# Substitutions in a minibinder against the lipoprotein LolB

The target, outer-membrane lipoprotein LolB from Comamonadaceae: MTPANARRPRAWLACASLCLLAACAQPPAPKASTDPAMGAWSGRLSLQVDDAAAQSFSAGFELNGRPEQGQLTVLNPLGNVMATIDWSPGKAVLVEGGQRRESDSLDALVQETTGSALPVAALFGWLRGEAVQATGWQADLSRIDEGRLVAQRLAPPPQATLRVVLSR

The starting design, a 73-residue helical minibinder: QILFFILMNEEQFARFLRRMKRAVRRKRRERGEHDEAAEFEIQMIAFLMMAGFRRGDYRALRRAYRRLERLLQ

Structure prediction before any mutation:
Amino acid sequence: MTPANARRPRAWLACASLCLLAACAQPPAPKASTDPAMGAWSGRLSLQVDDAAAQSFSAGFELNGRPEQGQLTVLNPLGNVMATIDWSPGKAVLVEGGQRRESDSLDALVQETTGSALPVAALFGWLRGEAVQATGWQADLSRIDEGRLVAQRLAPPPQATLRVVLSR
Amino acid sequence: QILFFILMNEEQFARFLRRMKRAVRRKRRERGEHDEAAEFEIQMIAFLMMAGFRRGDYRALRRAYRRLERLLQ
Repeated sequence: MTPANARRPRAWLACASLCLLAACAQPPAPKASTDPAMGAWSGRLSLQVDDAAAQSFSAGFELNGRPEQGQLTVLNPLGNVMATIDWSPGKAVLVEGGQRRESDSLDALVQETTGSALPVAALFGWLRGEAVQATGWQADLSRIDEGRLVAQRLAPPPQATLRVVLSR
Repeated sequence: QILFFILMNEEQFARFLRRMKRAVRRKRRERGEHDEAAEFEIQMIAFLMMAGFRRGDYRALRRAYRRLERLLQ
């Protein structure tokens, strides 16, 4: 190879070397690979909390990520993003109406916001049809193949019912 | 108005919140302005108010309450 005529001008070789170095510096790293725990769902959810205020909530949603790190997006009936919750180990952040609220965990943030310790991490399993245990909750997975989930918190008070209907 | 909330226990606040939600819904229906988007906003504000009350964050409670009052007007 060395004797070939392609060894001509130093400027050409310098350009080729720069290109090769850039190419070596840019080869796409092998993706960390798809995490089998990663999930993405959209649809509608409703939450009814049997507290003295008789609170209920129904919204469009998008859930992405995995139990330890992900995002829940809450949409109004017009499809506009009204709230997001982003979480990672040791941190959860709610953004709504231009206000930001942090907590040390997703469970704490959800409890503070809804009055119920919704097991959002367990949703990743339940929406796959897996019988994930969540203390105080019972999940009815009988219609999950139809994209429907009902989960109830029976203890501790207040009792709550979560219903999910997946898009499509 | 902040003193008003400070003097309530949780049961009193929950009853107040339920009455406020009802009043806002009624007023908006009378105006022909109550739709799914308005109902969504009332529900979300109410969750934020209860959360602020429970944790003693009266600044956040006051902000959410003002949003709810604006729906009455």

The site is a stretch of β-sheet on the target, including Leu47, Val49, Phe57, Ala59 and Met82, bordered by loops and a short helical segment at Glu112–Thr114. Target Asp51, Glu96 and Arg101 add charge. The binder lays helix 3 across this surface, with helices 2 and 4 on its flanks.

All structures here are predictions, and the binding outcomes are computed from them, not measured. Each trial modifies the best design so far, called the reference, and is compared with it.

## Trial 1: p.Arg55Ser

Binder Arg55, on helix 3, lies against target Arg101, putting two positive charges together. The predicted outcome of p.Arg55Ser for engagement of the target is an improvement, and it becomes the reference. Ser55 hydrogen-bonds to target Arg101, and binder Leu48 gains contact with target Glu96. Relief of charge repulsion is the likely reason.

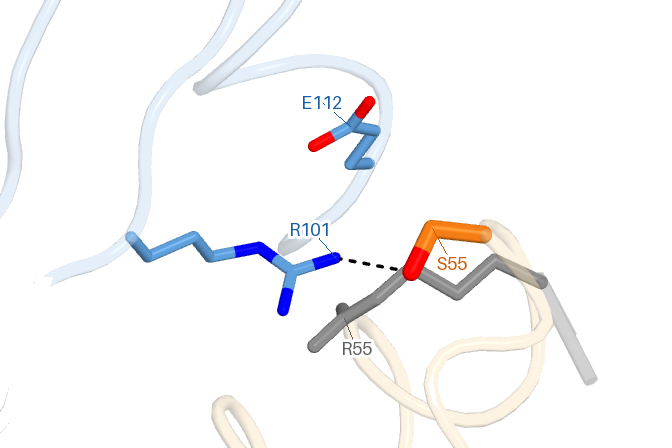
The p.Arg55Ser site near target Arg101 and Glu112, with the old side chain gray, the new one orange and target residues blue. These views use one predicted model apiece and draw its polar contacts as dashes; the discussion ignores those that don't recur across predictions.

## Trial 2: p.Gly52Arg

Binder Gly52, also on helix 3, only grazes target Arg101. In the model, p.Gly52Arg renders the binder less sticky toward the target, so it is dropped. The new arginine sits close to target Arg101, and binder Arg63 loses its packing against target Gln99. This seems to recreate the repulsion just removed, one helical turn away.

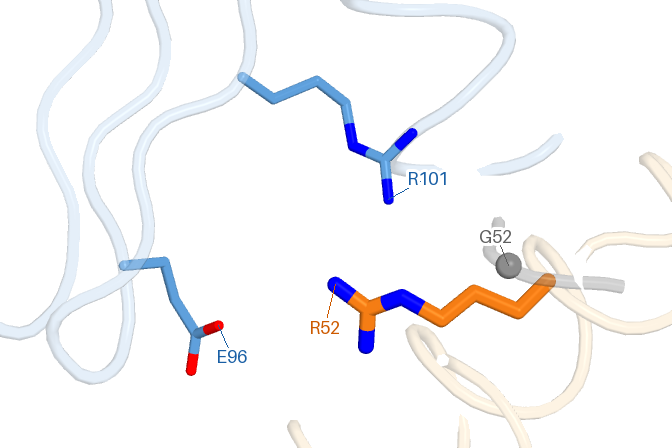
Close-up of p.Gly52Arg with target Glu96 and Arg101.

## Trial 3: p.Phe40Met/p.Phe47Tyr/p.Ser55Glu

On helix 3, binder Phe40 nestles among target Phe57, Ala59, Val74–Pro77 and Met82. Binder Phe47 covers target Leu47, Gln55–Phe57, Thr113 and Thr114, while binder Ser55 bonds to target Arg101. In this triple mutant, predicted binding is greatly diminished, and the reference stands. No reliable complex emerges, so there are no new contacts to read. Disturbing both aromatic residues is a plausible cause, but the three substitutions cannot be separated.

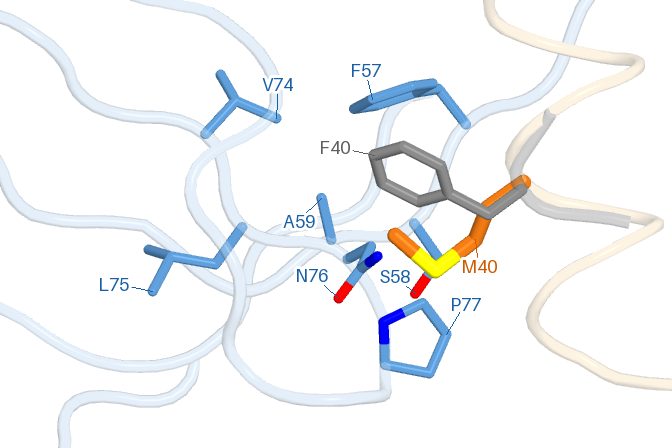
Close-up of p.Phe40Met, overlaid on the reference pose, with target Phe57–Ala59 and Val74–Pro77.

## Trial 4: p.Arg54Tyr/p.Asp57Ser/p.Arg67Met

Binder Arg54, on helix 3, pairs with target Asp51 and bonds to the backbone of target Glu112 and Thr113. Binder Arg67, on helix 4, pairs with target Glu96, and Asp57, in the loop between these helices, brushes target Arg101. The computed outcome is a large loss, and the set is discarded. The binder's placement becomes uncertain. Neither tyrosine nor methionine can form a salt bridge, which may matter, though the loop substitution could also contribute.

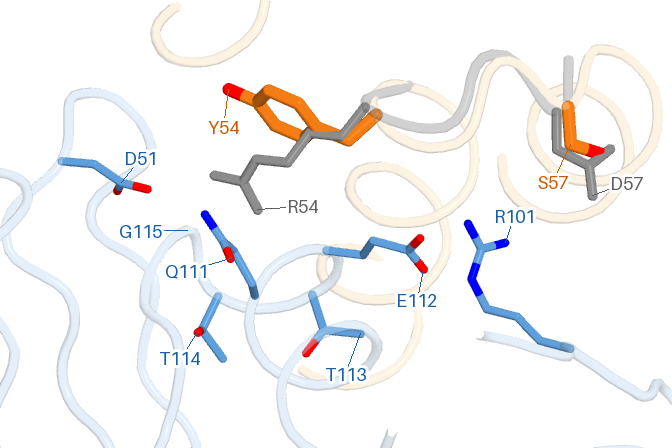
Close-up of p.Arg54Tyr and p.Asp57Ser, overlaid on the reference pose, with target Asp51, Arg101 and Gln111–Gly115.

## Trial 5: p.Phe40Gln

This trial alters only binder Phe40, in its largely nonpolar pocket between target Ala59, Pro77 and Met82. Glutamine is predicted to make the binder far less sticky, and is not kept. The model finds no convincing arrangement for the pair. An amide presumably cannot replace the ring's broad surface, and is costly to bury without hydrogen-bond partners.

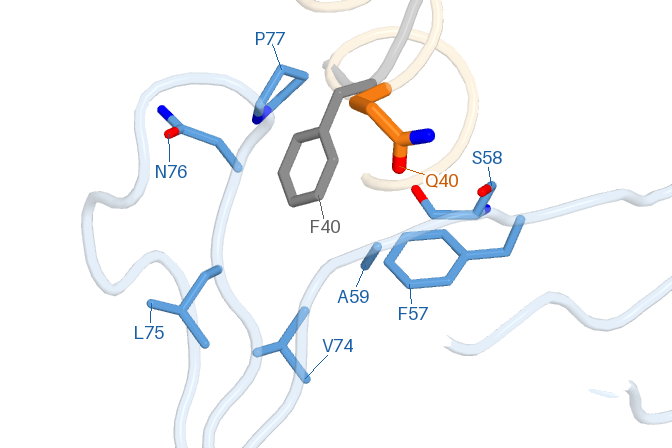
Close-up of p.Phe40Gln, overlaid on the reference pose, with target Phe57–Ala59 and Val74–Pro77.

## Trial 6: p.Phe40Trp/p.Phe47Leu/p.Ala60Leu

Binder Phe40 and Phe47 lie on either side of target Phe57, and binder Ala60, on helix 4, just reaches target Arg101. The mutant's modelled binding is sharply diminished, leaving the reference unchanged. It has no trustworthy pose. Tryptophan may be too bulky for one pocket and leucine too small for the other, but neither is isolated here.

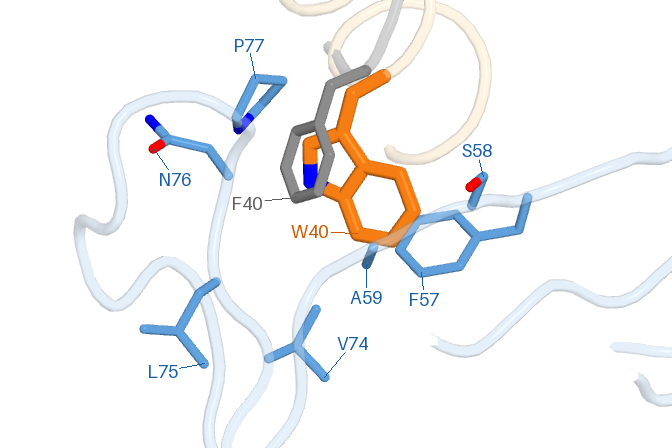
Close-up of p.Phe40Trp, overlaid on the reference pose, with target Phe57–Ala59 and Val74–Pro77.

## Trial 7: p.Asp57Leu

Binder Asp57, in the loop, makes only glancing contact with target Arg101. The predicted outcome of p.Asp57Leu is a severe loss, so aspartate stays. No dependable complex forms, and the old contact hardly explains that. Perhaps a short polar side chain helps shape the turn that positions helix 4, or offsets the nearby positive charge.

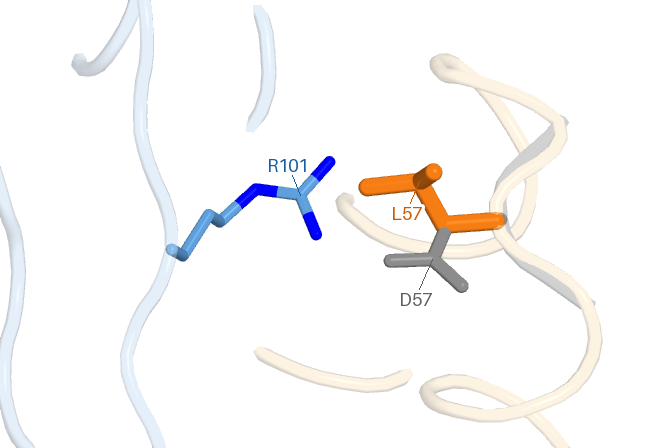
Close-up of p.Asp57Leu, overlaid on the reference pose, with target Arg101.

## Trial 8: p.Ala51Gly

Binder Ala51, on helix 3, rests against target Arg101, Glu112 and Thr113. Glycine leaves the modelled binder about as sticky as before, and is not adopted. Gly51 only skims target Glu112–Gly115. Binder Ser55 gains a bond to the backbone of target Glu112, while binder Phe40 loses target Val74. Small gains and losses appear to cancel.

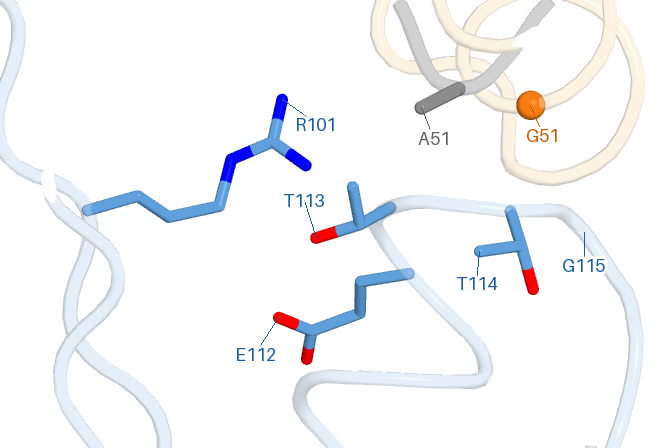
Close-up of p.Ala51Gly with target Arg101 and Glu112–Gly115.

## Trial 9: p.Phe40Leu

Here leucine replaces binder Phe40, whose ring meets target Phe57, Ala59, Pro77 and Met82, among others. The mutant's predicted binding is greatly diminished, and phenylalanine is retained. The binder cannot be placed with any certainty. Taken with glutamine, this suggests that hydrophobicity is not enough: the pocket probably needs the size and flat shape of the ring.

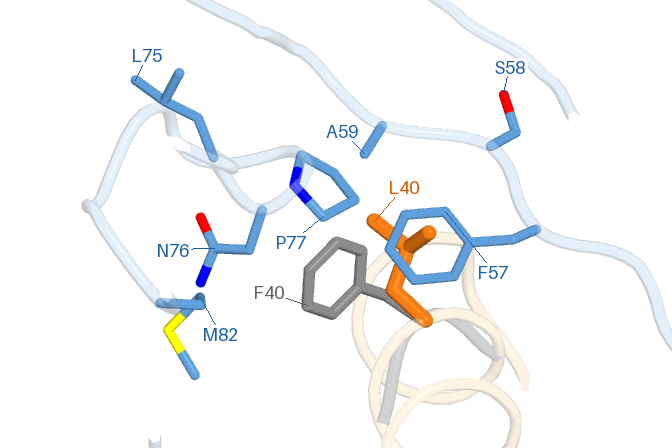
Close-up of p.Phe40Leu, overlaid on the reference pose, with target Phe57–Ala59, Leu75–Pro77 and Met82.

## Trial 10: p.Met44Arg/p.Asp57Glu/p.Ala60Ile

Binder Met44, midway along helix 3, contacts target Phe57 and Glu96, while binder Asp57 and Ala60 sit at the fringe of target Arg101. The computed outcome for engagement is a large loss, and none is carried forward. There is no credible pose to inspect. Arginine might pair with target Glu96, but would bring charge into a mostly nonpolar patch; the other substitutions could equally be responsible.

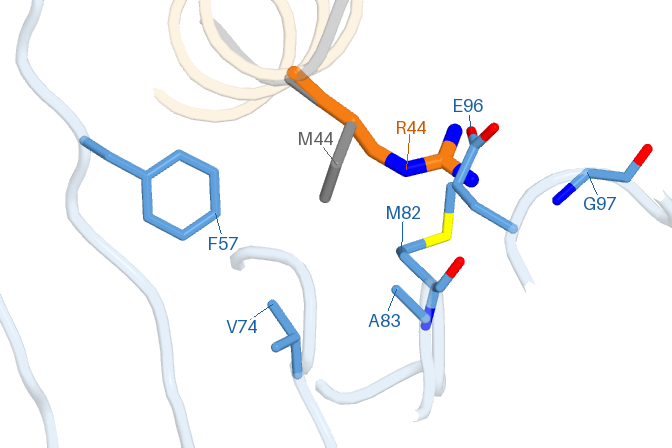
Close-up of p.Met44Arg, overlaid on the reference pose, with target Phe57, Val74, Met82, Ala83, Glu96 and Gly97.

## Trial 11: p.Met50Asn/p.Asp57Asn/p.Arg63His

Binder Met50, on helix 3, lightly touches target Ala53, Gln55, Glu112 and Thr113. Binder Asp57 brushes target Arg101, and binder Arg63, on helix 4, hydrogen-bonds to target Gln99. Together the substitutions render the binder stickier in the prediction, and this becomes the reference.

Asn50 bonds to target Asp51 and packs against target Gln55. His63 keeps the bond to target Gln99, and Asn57 grazes target Glu112. Binder Leu17, Ala37 and Phe47 gain packing, while binder Lys21 loses a backbone bond. Asn50 looks well matched to this polar rim, but the credit belongs to the set.

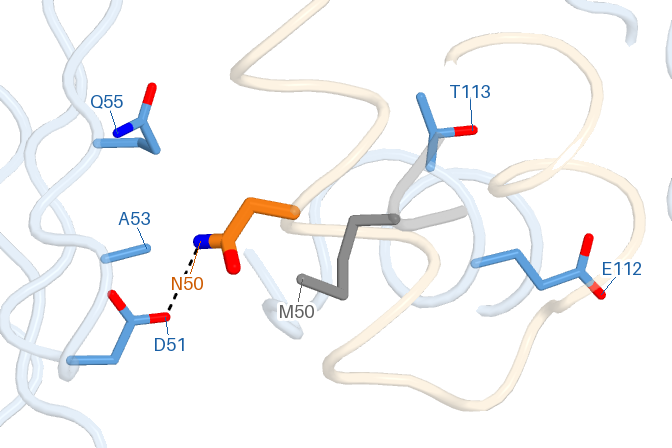
Close-up of p.Met50Asn with target Asp51, Ala53, Gln55, Glu112 and Thr113.

## Trial 12: p.Glu36Phe/p.Phe40Leu/p.His63Thr

Binder Glu36, early in helix 3, leans on target Pro77, beside the pocket holding binder Phe40. Binder His63 bonds to target Gln99. In this mutant, expected binding is severely diminished, and the reference stands. The complex is again unresolved. Since p.Phe40Leu had this effect alone, it could account for the result; the other substitutions do not rescue it.

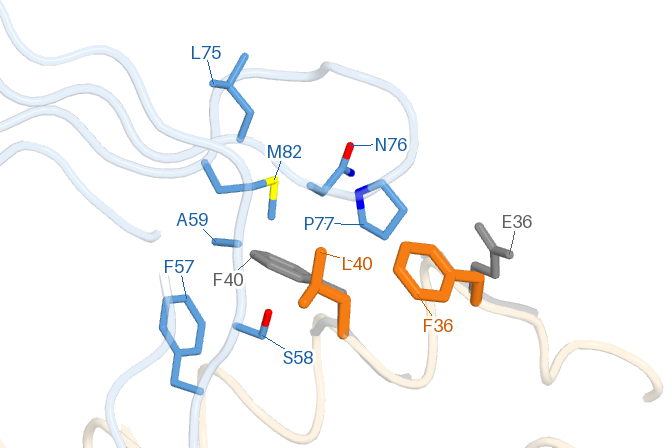
Close-up of p.Phe40Leu and p.Glu36Phe, overlaid on the reference pose, with target Phe57–Ala59, Leu75–Pro77 and Met82.

## Trial 13: p.Ala51Gly

This substitution returns in the newer reference, where binder Ala51 lies against target Thr114. The predicted outcome is essentially no change, so alanine stays. Gly51 skims target Glu112–Gly115, and binder Ser55 and Asn57 both gain bonds to the backbone of target Glu112. These may compensate for the lost methyl group.

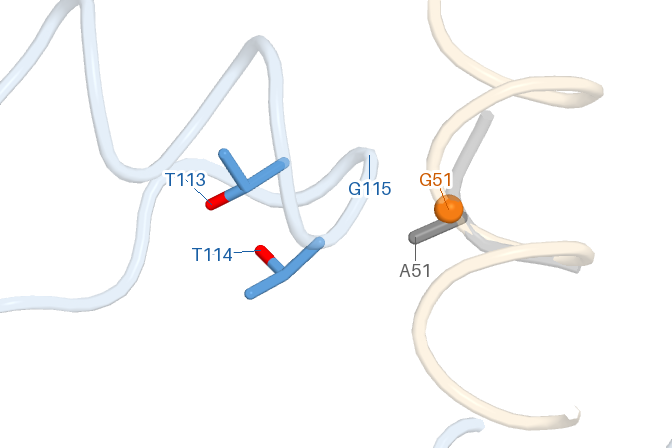
Close-up of p.Ala51Gly with target Thr113, Thr114 and Gly115.

## Trial 14: p.Gln43Asn

Binder Gln43, on helix 3, now makes only faint contact with target Ser56 and Phe57. Asparagine renders the modelled binder no more or less sticky, and is not taken up. The shorter amide still grazes target Phe57, so there was probably little to lose.

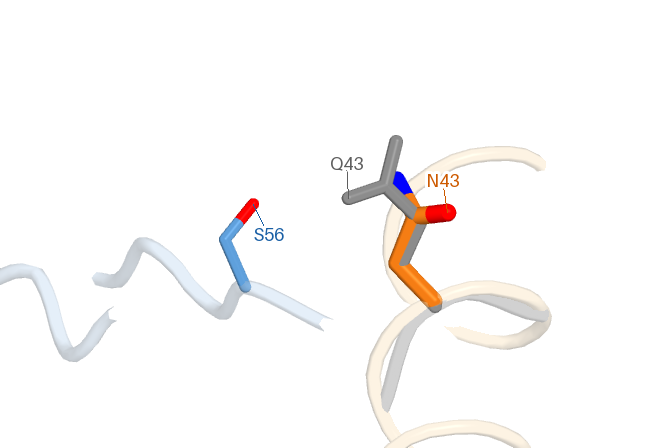
Close-up of p.Gln43Asn with target Ser56.

## Trial 15: p.Gln43Met

The same binder glutamine, at the margin of target Ser56 and Phe57, becomes nonpolar. The mutant's predicted binding is preserved, and the reference is unchanged. Met43 merely brushes target Gln55 and Ser56. This position seems too peripheral for polarity to matter much.

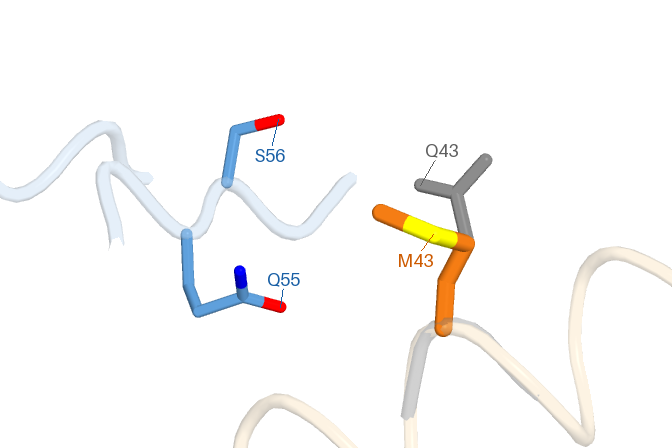
Close-up of p.Gln43Met with target Gln55 and Ser56.

## Trial 16: p.Met44Ile

In the current reference, binder Met44 spans target Phe57, Met82 and Glu96. The computed outcome of p.Met44Ile is a loss, and it is set aside. Ile44 reaches only target Phe57. Binder Phe40 loses target Phe57 and Leu75, and binder Arg54 loses its bond to the backbone of target Thr114. The β-branched side chain is probably too short to fill this space.

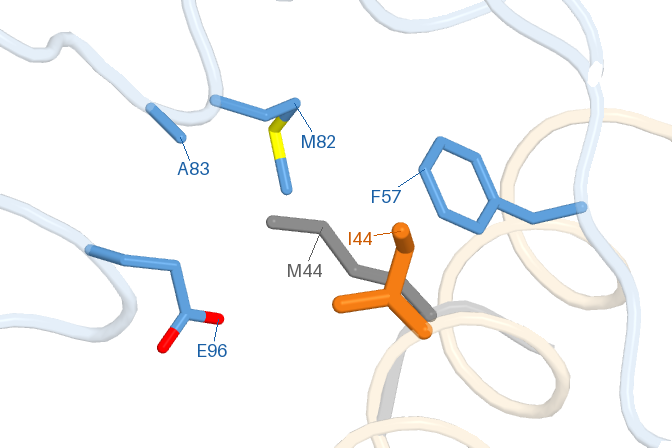
Close-up of p.Met44Ile with target Phe57, Met82, Ala83 and Glu96.

## Trial 17: p.Ser55Thr

Binder Ser55 by now just brushes target Glu112, with no bond to target Arg101. Threonine leaves the binder about equally sticky in the model, so serine stays. Thr55 lightly touches target Gln111, Glu112 and Gly115. Either small, neutral side chain avoids the original repulsion, which may be all that is needed.

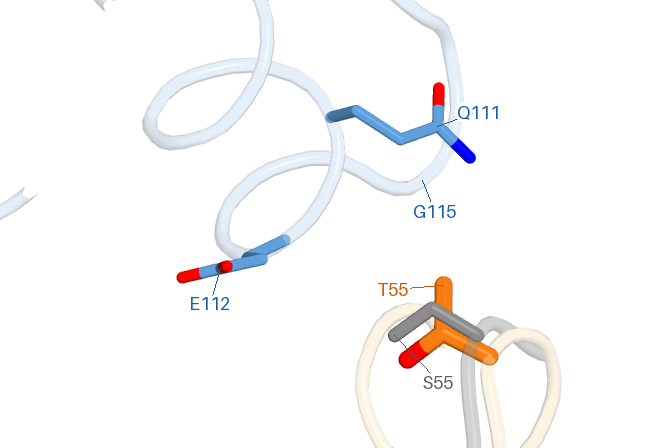
Close-up of p.Ser55Thr with target Gln111, Glu112 and Gly115.

## Trial 18: p.Met44Phe

Binder Met44, lying across target Phe57, Met82 and Glu96, now becomes aromatic. The mutant's predicted binding is enhanced, and it becomes the reference. Phe44 packs against target Phe57 and Glu96. As with isoleucine, the contact with target Met82 goes, and binder Phe40 loses target Phe57 and Leu75, so the contacts alone do not explain the gain. The ring plausibly keeps the reach that isoleucine lacks while offering a broader, more rigid face than methionine.

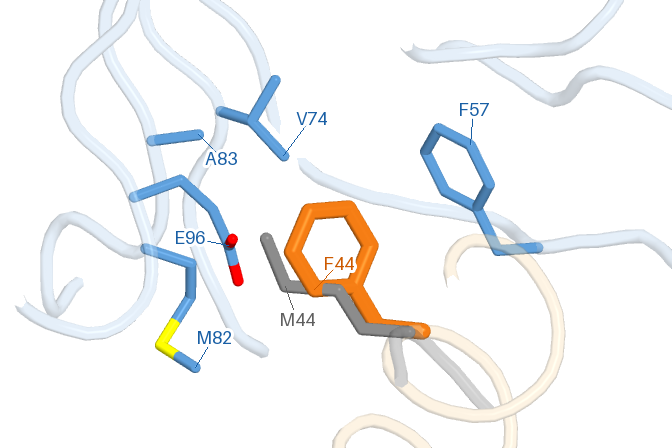
Close-up of p.Met44Phe with target Phe57, Val74, Met82, Ala83 and Glu96.

## The resulting design

The best design overall carries p.Met44Phe/p.Met50Asn/p.Arg55Ser/p.Asp57Asn/p.Arg63His. It is predicted to bind far better than the starting design, and its interface is modelled with confidence.

Its sequence: QILFFILMNEEQFARFLRRMKRAVRRKRRERGEHDEAAEFEIQFIAFLMNAGFRSGNYRALRHAYRRLERLLQ

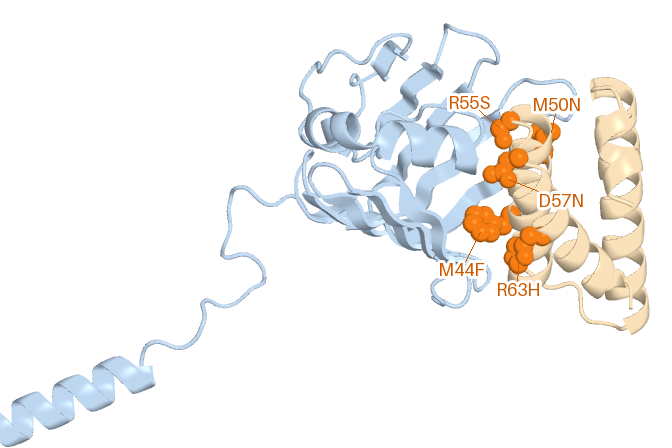
The whole final complex, with the target pale blue, the binder pale orange and side chains that differ from the start as orange spheres.

## What this target wants from a binder

The predictions favor a stripe of phenylalanines along helix 3. Binder Phe40 fills the pocket by target Ala59, Asn76, Pro77 and Met82, where neither leucine nor glutamine will do. Binder Phe44 covers target Phe57 and Glu96, outperforming methionine, which outperforms isoleucine. Binder Phe47 packs widely around target Leu47, Val49 and Phe57, though it was only varied in combination.

Around that core, the favored design matches the polar rim: binder Arg54 and Asn50 meet target Asp51, binder Arg67 meets target Glu96, and binder His63 meets target Gly97 and Gln99. These roles rest on modelled contacts and combined substitutions. Binder position 55 suits serine or threonine, position 51 accepts alanine or glycine, and position 43 tolerates glutamine, asparagine or methionine.

The predictions disfavor arginine at binder positions 52 and 55, near target Arg101, and leucine at loop position 57, where the better designs keep aspartate or asparagine.